Nanobody swaps against a dinitrogenase iron-molybdenum cofactor biosynthesis protein

How does a binder grip a surface built largely from small side chains? The target is a dinitrogenase iron-molybdenum cofactor biosynthesis protein from Bacillota, possibly a single domain of it. The site consists of helices and a loop rich in alanine, serine, threonine and glycine, with few large hydrophobic groups to hold. Every structure and outcome here is computed, and none is measured.

Target sequence: MLIAVSAFGKNQDSEVNPRLGRCEYFVLYDTDTDKYSSIDNTGRFSQGAAGIATASLLSNQKVQVVITGNIGPNAYTALEAAGIEVFTGAKGTAQDVIKDYQKDLLSKANAPNVGPHGR

Starting nanobody: QVQLQESGGGLVQAGGSLRLSCAASGSVSSNNPMGWYRQAPGKQREFVAISGGKFSFEAGSVKGRFTISRDNAKNTVYLQMNSLEPEDTAVYYCNVLAGVTEYWGQGTQVTVSA

Predicted complex (target, then binder):
């Protein structure tokens, strides 16, 4: 299973970037191989649809789960259509929030969160 | 460099159909997102549909009526527009995100009469 974390940097120690569509990188973690990798978020360069372009990028990478701080309505709907589960309100490093996810400590998003983050 | 040419716009009665085409010249891969936006008079440009790789997505306001498709051999995206309504009247723009650069077409007018 491939998990993506919106991040400011490329490695597992990178801080979560709370902005899904405008984050610089996604840190990727493969639960089957226990390996980290990363991709540039080229979707951030879409002026009118960064969240949707980001969802296209993640879908094409075969990401199944995304962990981020915030998600808007267009990005949420696009990720849901792609069958990608979303977890919001994440803080800390990419590896910290991946561990939290694997321990069932994160809450799945059921709607866009444009205000205070859930835990 | 990439250039985009839209075609297929025109005047149609409510309930009718149109198919828009957008051909890209230059280097565009199947994974570069290509999409459709529209701008009605006095309104902000709004997202309509996007295609990239195996991903496709239509905005909720047109879901079920509009379908995006793509022919990678021709570097062309299509927008099949069914059950058109007067509210669909707008200039429709094609767009591609190629690397860090976003390219836009000139637009094609779609007018839906009551």
């Amino acid at each position: 299973m491939l998990i993506a974390v919106s991040a400011f940097g490329k490695n597992q120690d990178s801080e979560v970037n709370p902005r899904l569509g405008r984050c610089e990188y996604f840190v990727l973690y493969d639960t089957d191989t226990d390996k980290y990798s990363s991709i540039d978020n080229t979707g951030r360069f879409s002026q009118g649809a960064a969240g949707i372009a980001t969802a296209s990028l993640l879908s094409n990478q075969k990401v199944q789960v995304v962990i981020t701080g915030n998600i808007g309505p267009n990005a949420y709907t696009a990720l849901e259509a792609a069958g990608i589960e979303v977890f919001t309100g994440a803080k800390g490093t990419a590896q910290d929030v991946i561990k939290d996810y694997q321990k069932d400590l994160l809450s799945k998003a059921n709607a866009p969160n444009v205000g205070p983050h859930g835990r | 460099q990439v250039q985009l040419q839209e075609s297929g716009g025109g005047l149609v009665q409510a309930g009718g159909s149109l198919r828009l085409s957008c051909a890209a010249s230059g280097s565009v891969s199947s994974n570069n997102p290509m999409g459709w936006y529209r701008q009605a008079p006095g309104k902000q440009r709004e997202f309509v549909a996007i295609s990239g790789g195996k991903f496709s997505f239509e905005a909720g306001s047109v879901k079920g009526r509009f379908t995006i498709s793509r022919d990678n051999a021709k570097n062309t995206v299509y927008l099949q527009m069914n059950s058109l309504e007067p509210e669909d009247t707008a200039v429709y723009y094609c767009n591609v995100l190629a690397g860090v650069t976003e390219y836009w077409g000139q637009g094609t007018q779609v007018t839906v009469s009551a």

Numbering runs sequentially along each chain and follows no antibody scheme. At the start, the binder's CDR2 loop lies against the target's helices from Ile52 to Asn60 and from Thr77 to Ala82, while CDR3 meets target Phe45, Ser46 and Gln47. Every swap is in the binder, and each mutant is built on and compared with the incumbent, the best design so far.

1. The first mutant is Asn31→Leu + Lys54→His. The predicted outcome for binding is an improvement. In CDR1, Asn31 only grazes target Asn60, whereas leucine rests against it. In CDR2, His54 keeps the backbone hydrogen bond to Asn60 and removes a positive charge that sat near target Lys62. Closer packing and less repulsion are both plausible causes, and the pair cannot separate them. Both swaps are carried forward.

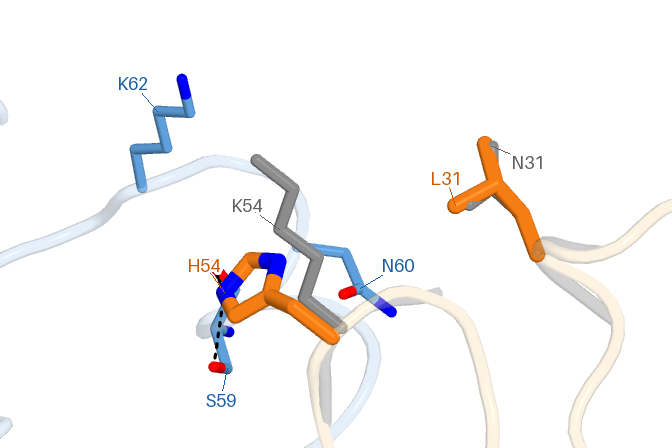
Asn31→Leu and Lys54→His beside target Ser59, Asn60 and Lys62, with old side chains gray, new ones orange and target residues blue. Here and below, any dashes link polar atoms that lie close in one sampled model; some don't hold up in repeat predictions, and the text doesn't count them.

2. With Phe57→Leu + Leu97→Lys, the binder is expected to bind far less tightly. No reliable binding geometry emerges. In the incumbent, Phe57 of CDR2 spans target Ile52, Thr77, Ala78 and Ala81, and Leu97 of CDR3 lies against target Phe45. Shrinking the first and charging the second could each spoil a hydrophobic contact.

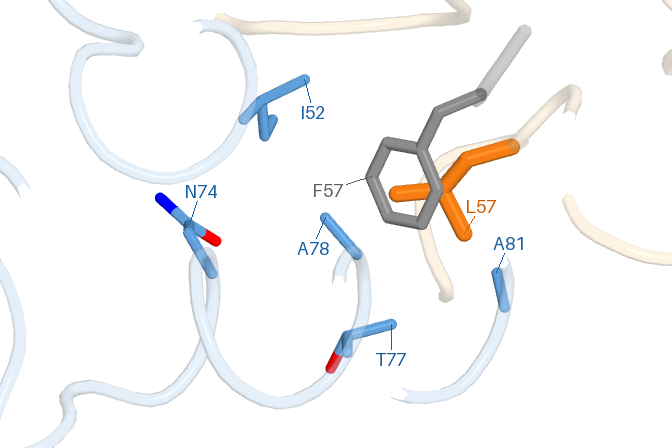
Phe57→Leu with target Ile52, Thr77, Ala78 and Ala81.

3. In simulations of the complex, the Phe55→Ile + Leu97→Phe mutant binds much less favorably than the incumbent. Its placement on the target is uncertain. The original Phe55 of CDR2 covers target Ala55, Ser56, Ser59 and Ala82, a patch that a short, branched isoleucine may fill poorly. A ring at binder position 97 might also crowd target Phe45. Both swaps are hydrophobic, which suggests that shape matters too.

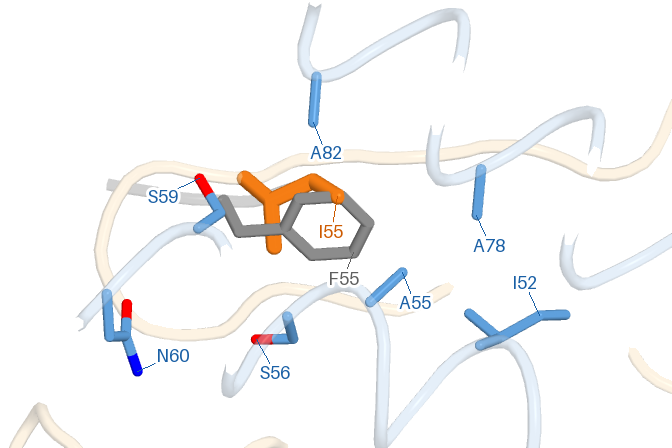
Phe55→Ile with target Ala55, Ser56, Ser59 and Ala82.

4. The swap is Ile50→Leu, in CDR2, and the computed result is better binding. In the incumbent, Ile50 touches target Ala53, while leucine reaches both Ala53 and Ile52. Binder Phe55 also gains contact with target Ile52, although framework Tyr37 loses target Ala49. Moving the branch one carbon farther from the backbone seems to fit this helix better at no change in size. This mutant becomes the incumbent.

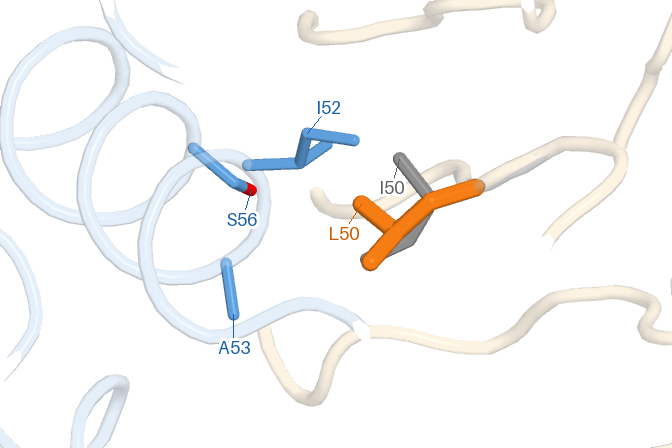
Ile50→Leu with target Ile52, Ala53 and Ser56.

5. With Pro33→Ile + Gly52→Ala, the binder is expected to bind about as tightly as before. Pro33 of CDR1 skims target Ser56, whereas isoleucine settles against target Ala53. Ala52 in CDR2 retains glycine's backbone hydrogen bond to target Asn60, and binder His54 gains contacts with target Ser59 and Asn60. However, binder Leu31 loses Asn60 and binder Phe55 loses target Ile52. Gains and losses may cancel, and neither swap is kept.

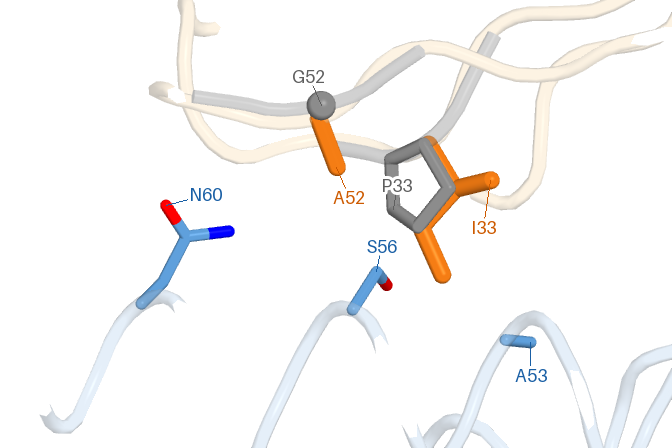
Pro33→Ile and Gly52→Ala with target Ala53, Ser56 and Asn60.

6. The modelled Leu31→Tyr + Leu50→Val mutant binds far less favorably than the incumbent. Tyr31 gives up leucine's contact with target Asn60 and only brushes target Ser56. The shorter Val50 holds target Ile52 but not Ala53. The nanobody shifts, making new contacts while losing the hydrogen bond from binder Gly52 to Asn60 and framework contacts with target Gly48 and Ala49. Either swap could be unseating it.

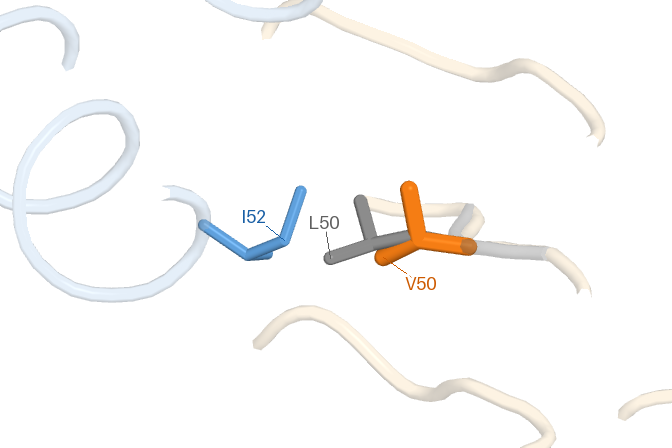
Leu50→Val with target Ile52, the old binder laid onto the new pose.

7. The swap is Asn32→Asp, in CDR1, and the prediction is essentially no change in binding. Neither side chain makes a lasting contact with the target, so the added negative charge presumably has nothing to act on. The incumbent stays.

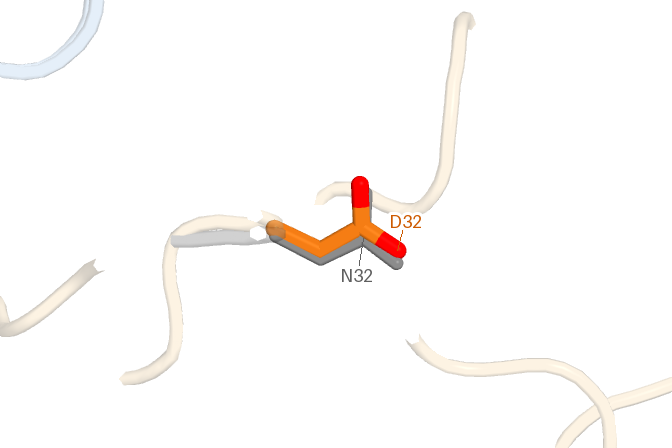
Asn32→Asp, with no target residue close enough to be drawn.

8. With Phe55→Asn + Gly99→His, predicted binding is much weaker. The complex has no dependable arrangement. Asparagine puts a small polar amide where a ring covered target Ile52, Ala55, Ser56, Ser59 and Ala82. In CDR3, histidine adds bulk where Gly99 lightly touched target Thr42 and Phe45. Lost packing is a likely cause, though crowding or a changed loop shape may contribute.

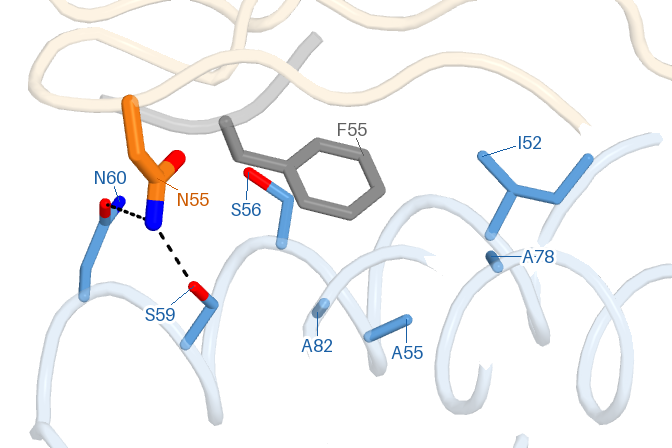
Phe55→Asn with target Ile52, Ala55, Ser56, Ser59 and Ala82.

9. In simulation, the Gly52→Ala + Phe55→Trp mutant binds far less favorably than the incumbent. Ala52 preserves the backbone bond to target Asn60. Trp55 keeps most of phenylalanine's partners but trades target Ala55 for Ala78, and binder Phe57 touches target Ala81. These modest changes do not explain so large a drop. Since Ala52 appears in the neutral mutant 5, the larger ring is the likelier cause, though it is not tested alone.

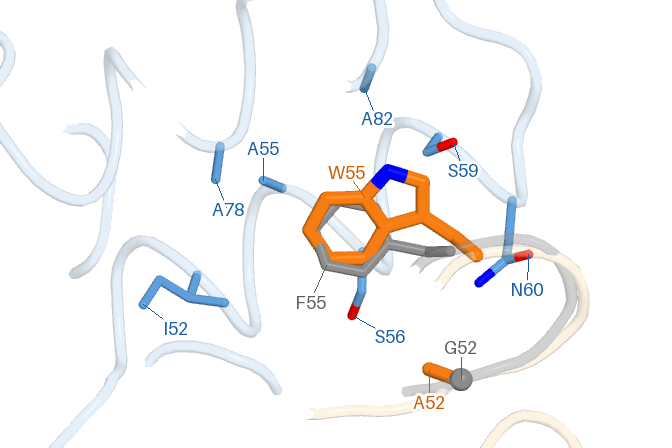
Gly52→Ala and Phe55→Trp with target Ala55, Ser56, Asn60 and Ala78.

10. The swaps are Leu50→Val + Gly52→Phe, and the predicted outcome is a steep decline in binding. Val50 again loses target Ala53. Phe52 lies against target Ser56 and Ala82, without glycine's bond to Asn60. The binder moves and picks up other contacts, but its His54 also loses its bond to Asn60, and its framework leaves target Gly48 and Ala49. Valine is shared with mutant 6, which also shifts, though the new ring could equally displace CDR2.

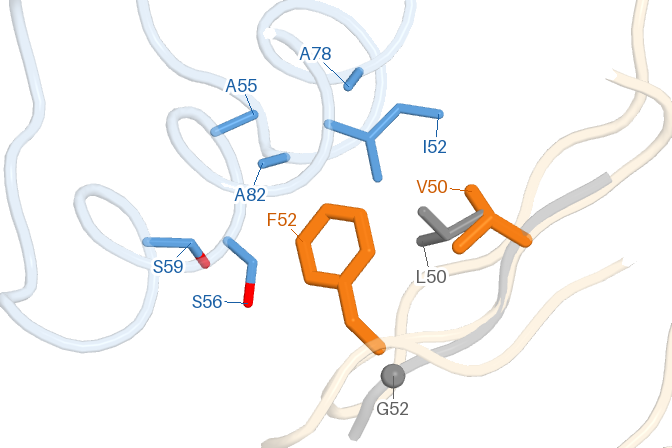
Leu50→Val and Gly52→Phe with target Ile52, Ser56 and Ala82, the old binder laid onto the new pose.

11. With Glu102→Tyr, the binder is expected to bind much less tightly. This CDR3 glutamate touches target Ser46 and hydrogen-bonds to the backbone of target Gln47. Tyrosine keeps Ser46 and adds target Phe45, but the hydrogen bond disappears, as does the contact between binder Tyr37 and target Gly48. An exposed loop backbone offers NH groups that suit a carboxylate, and aromatic packing apparently cannot replace that pairing.

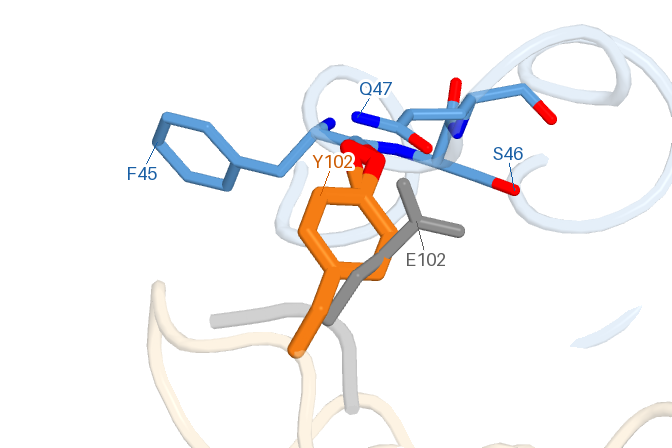
Glu102→Tyr with target Phe45, Ser46 and Gln47.

12. In the computed complex, the Leu97→Trp + Glu102→Leu mutant binds far less favorably than the incumbent. It finds no convincing position on the target. Tryptophan brings a bulky ring to where Leu97 meets target Gly43 and Phe45, and Leu102 has no side-chain group that can bond to target Gln47. The latter loss echoes mutant 11, so the tryptophan's share is unknown.

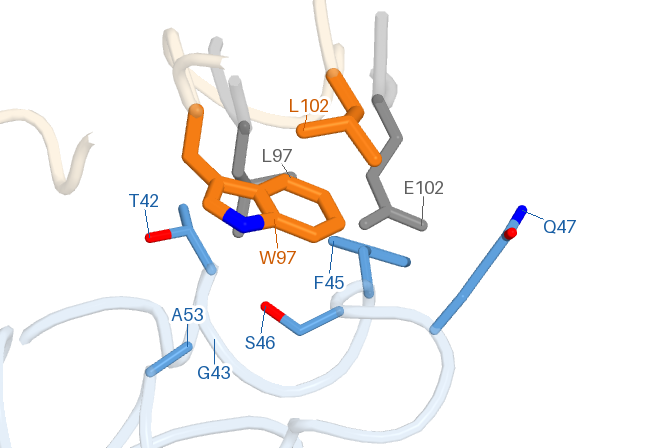
Leu97→Trp and Glu102→Leu with target Gly43, Phe45, Ser46 and Gln47.

13. The swap is Leu97→Thr, and the modelled outcome is a large decline in binding. Threonine still touches target Phe45 but no longer reaches target Gly43. Being shorter and more polar, it probably covers the aromatic ring less well. This single swap shows that position 97 is sensitive by itself, so it may also contribute to the declines in mutants 2, 3 and 12.

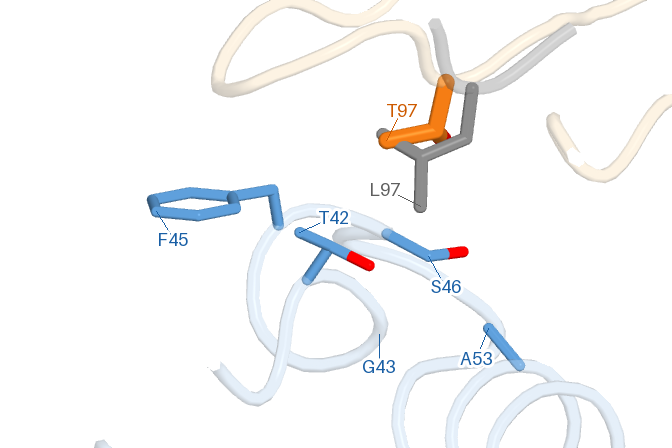
Leu97→Thr with target Gly43, Phe45 and Ser46.

14. With Gly52→Ala + Ser56→Arg, the binder is expected to bind more tightly. Ala52 keeps the backbone bond to target Asn60, and neither serine nor arginine at binder position 56, in CDR2, touches the target consistently. The contacts therefore do not explain the gain. Alanine might stiffen the loop and arginine might act through longer-range charge effects, but neither is tested alone. Both enter the incumbent.

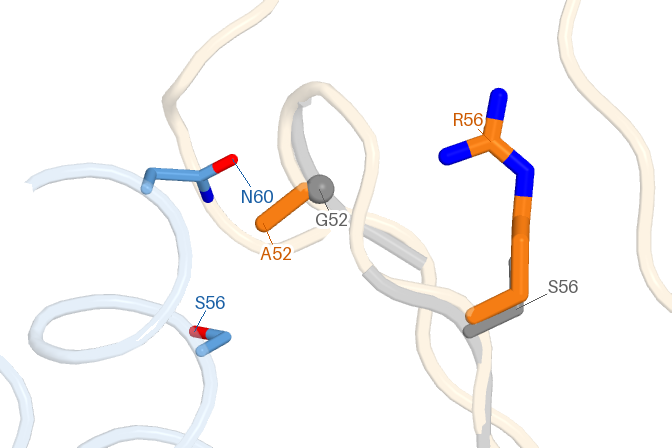
Gly52→Ala and Ser56→Arg in the binder, with target Ser56 and Asn60.

15. In simulation, the Leu50→Tyr + Leu97→Met mutant binds much less favorably than the incumbent. Tyr50 keeps target Ile52 and Ala53 and adds target Ser56, while Met97 touches target Phe45 and Ser46 just as leucine does. Elsewhere, binder Leu31 loses target Asn60 and binder Phe55 loses target Ala82. The tyrosine may wedge neighboring residues off the helices, although a cost from the more flexible methionine cannot be excluded.

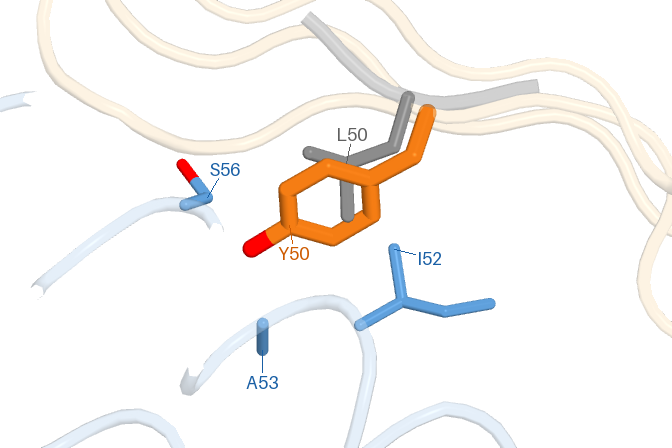
Leu50→Tyr with target Ile52, Ala53 and Ser56.

16. The swaps are Phe55→Trp + Phe57→Val, and the predicted outcome is a severe decline in binding. No trustworthy docked structure results. The incumbent's rings both touch target Ile52, with Phe55 extending to target Ala55, Ser56 and Ala82, and Phe57 to target Thr77, Ala78 and Ala81. Enlarging one while shrinking the other probably breaks this joint fit, consistent with mutants 2 and 9.

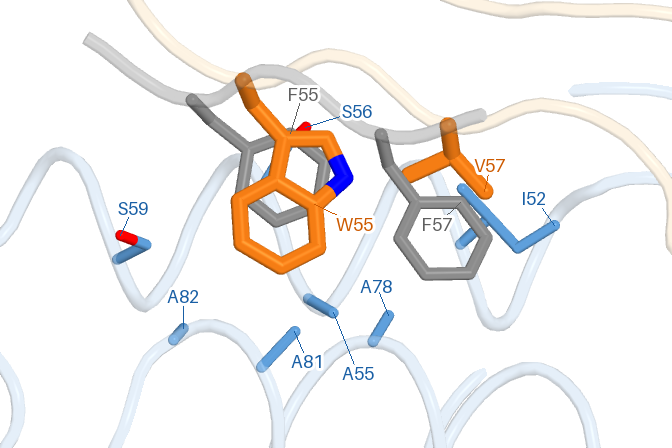
Phe55→Trp and Phe57→Val with target Ile52, Ala55, Thr77, Ala78, Ala81 and Ala82.

The best design overall is mutant 14, which carries Asn31→Leu + Ile50→Leu + Gly52→Ala + Lys54→His + Ser56→Arg. It is predicted to bind far better than the starting nanobody, and its interface is modelled with confidence.

Final nanobody: QVQLQESGGGLVQAGGSLRLSCAASGSVSSLNPMGWYRQAPGKQREFVALSAGHFRFEAGSVKGRFTISRDNAKNTVYLQMNSLEPEDTAVYYCNVLAGVTEYWGQGTQVTVSA

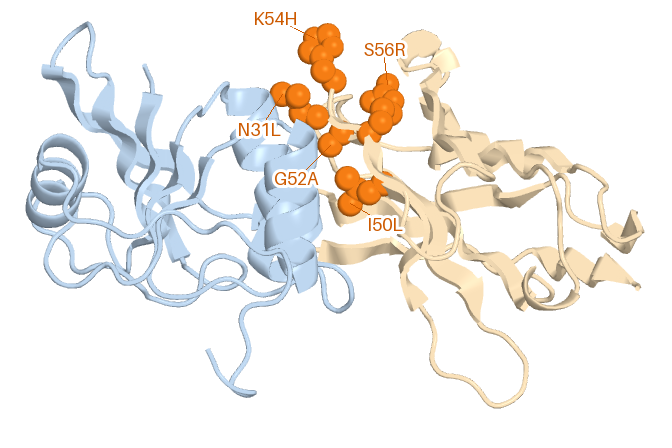
The whole final complex, with the target pale blue, the binder pale orange and the side chains that differ from the start as orange spheres.

The predictions favor a closely fitted hydrophobic cluster around target Ile52, formed by binder Phe47, Leu50, Phe55 and Phe57. Leucine at 50 beats isoleucine in a direct comparison. Every mutant replacing Phe55 or Phe57 fares much worse, though always with a second swap present, so flat rings of this size appear to suit the alanine-rich helices.

At target Asn60, the predictions favor backbone hydrogen bonds from binder positions 52 and 54, with a small residue at 52, histidine at 54 and Leu31 alongside. Arg56 belongs to the best design, but its role is unexplained. On the other side, they favor Leu97 against target Phe45, where binder Val100 also sits untested, and Glu102 bonding to the backbone of target Gln47.

The predictions argue most directly against a short polar residue at binder position 97 and against trading the carboxylate at 102 for a ring. Paired swaps also counsel against valine or tyrosine at 50, bulk at 52, and positive charge at 54 near target Lys62. On this surface, new contacts from a larger side chain tend not to repay disturbing the existing fit.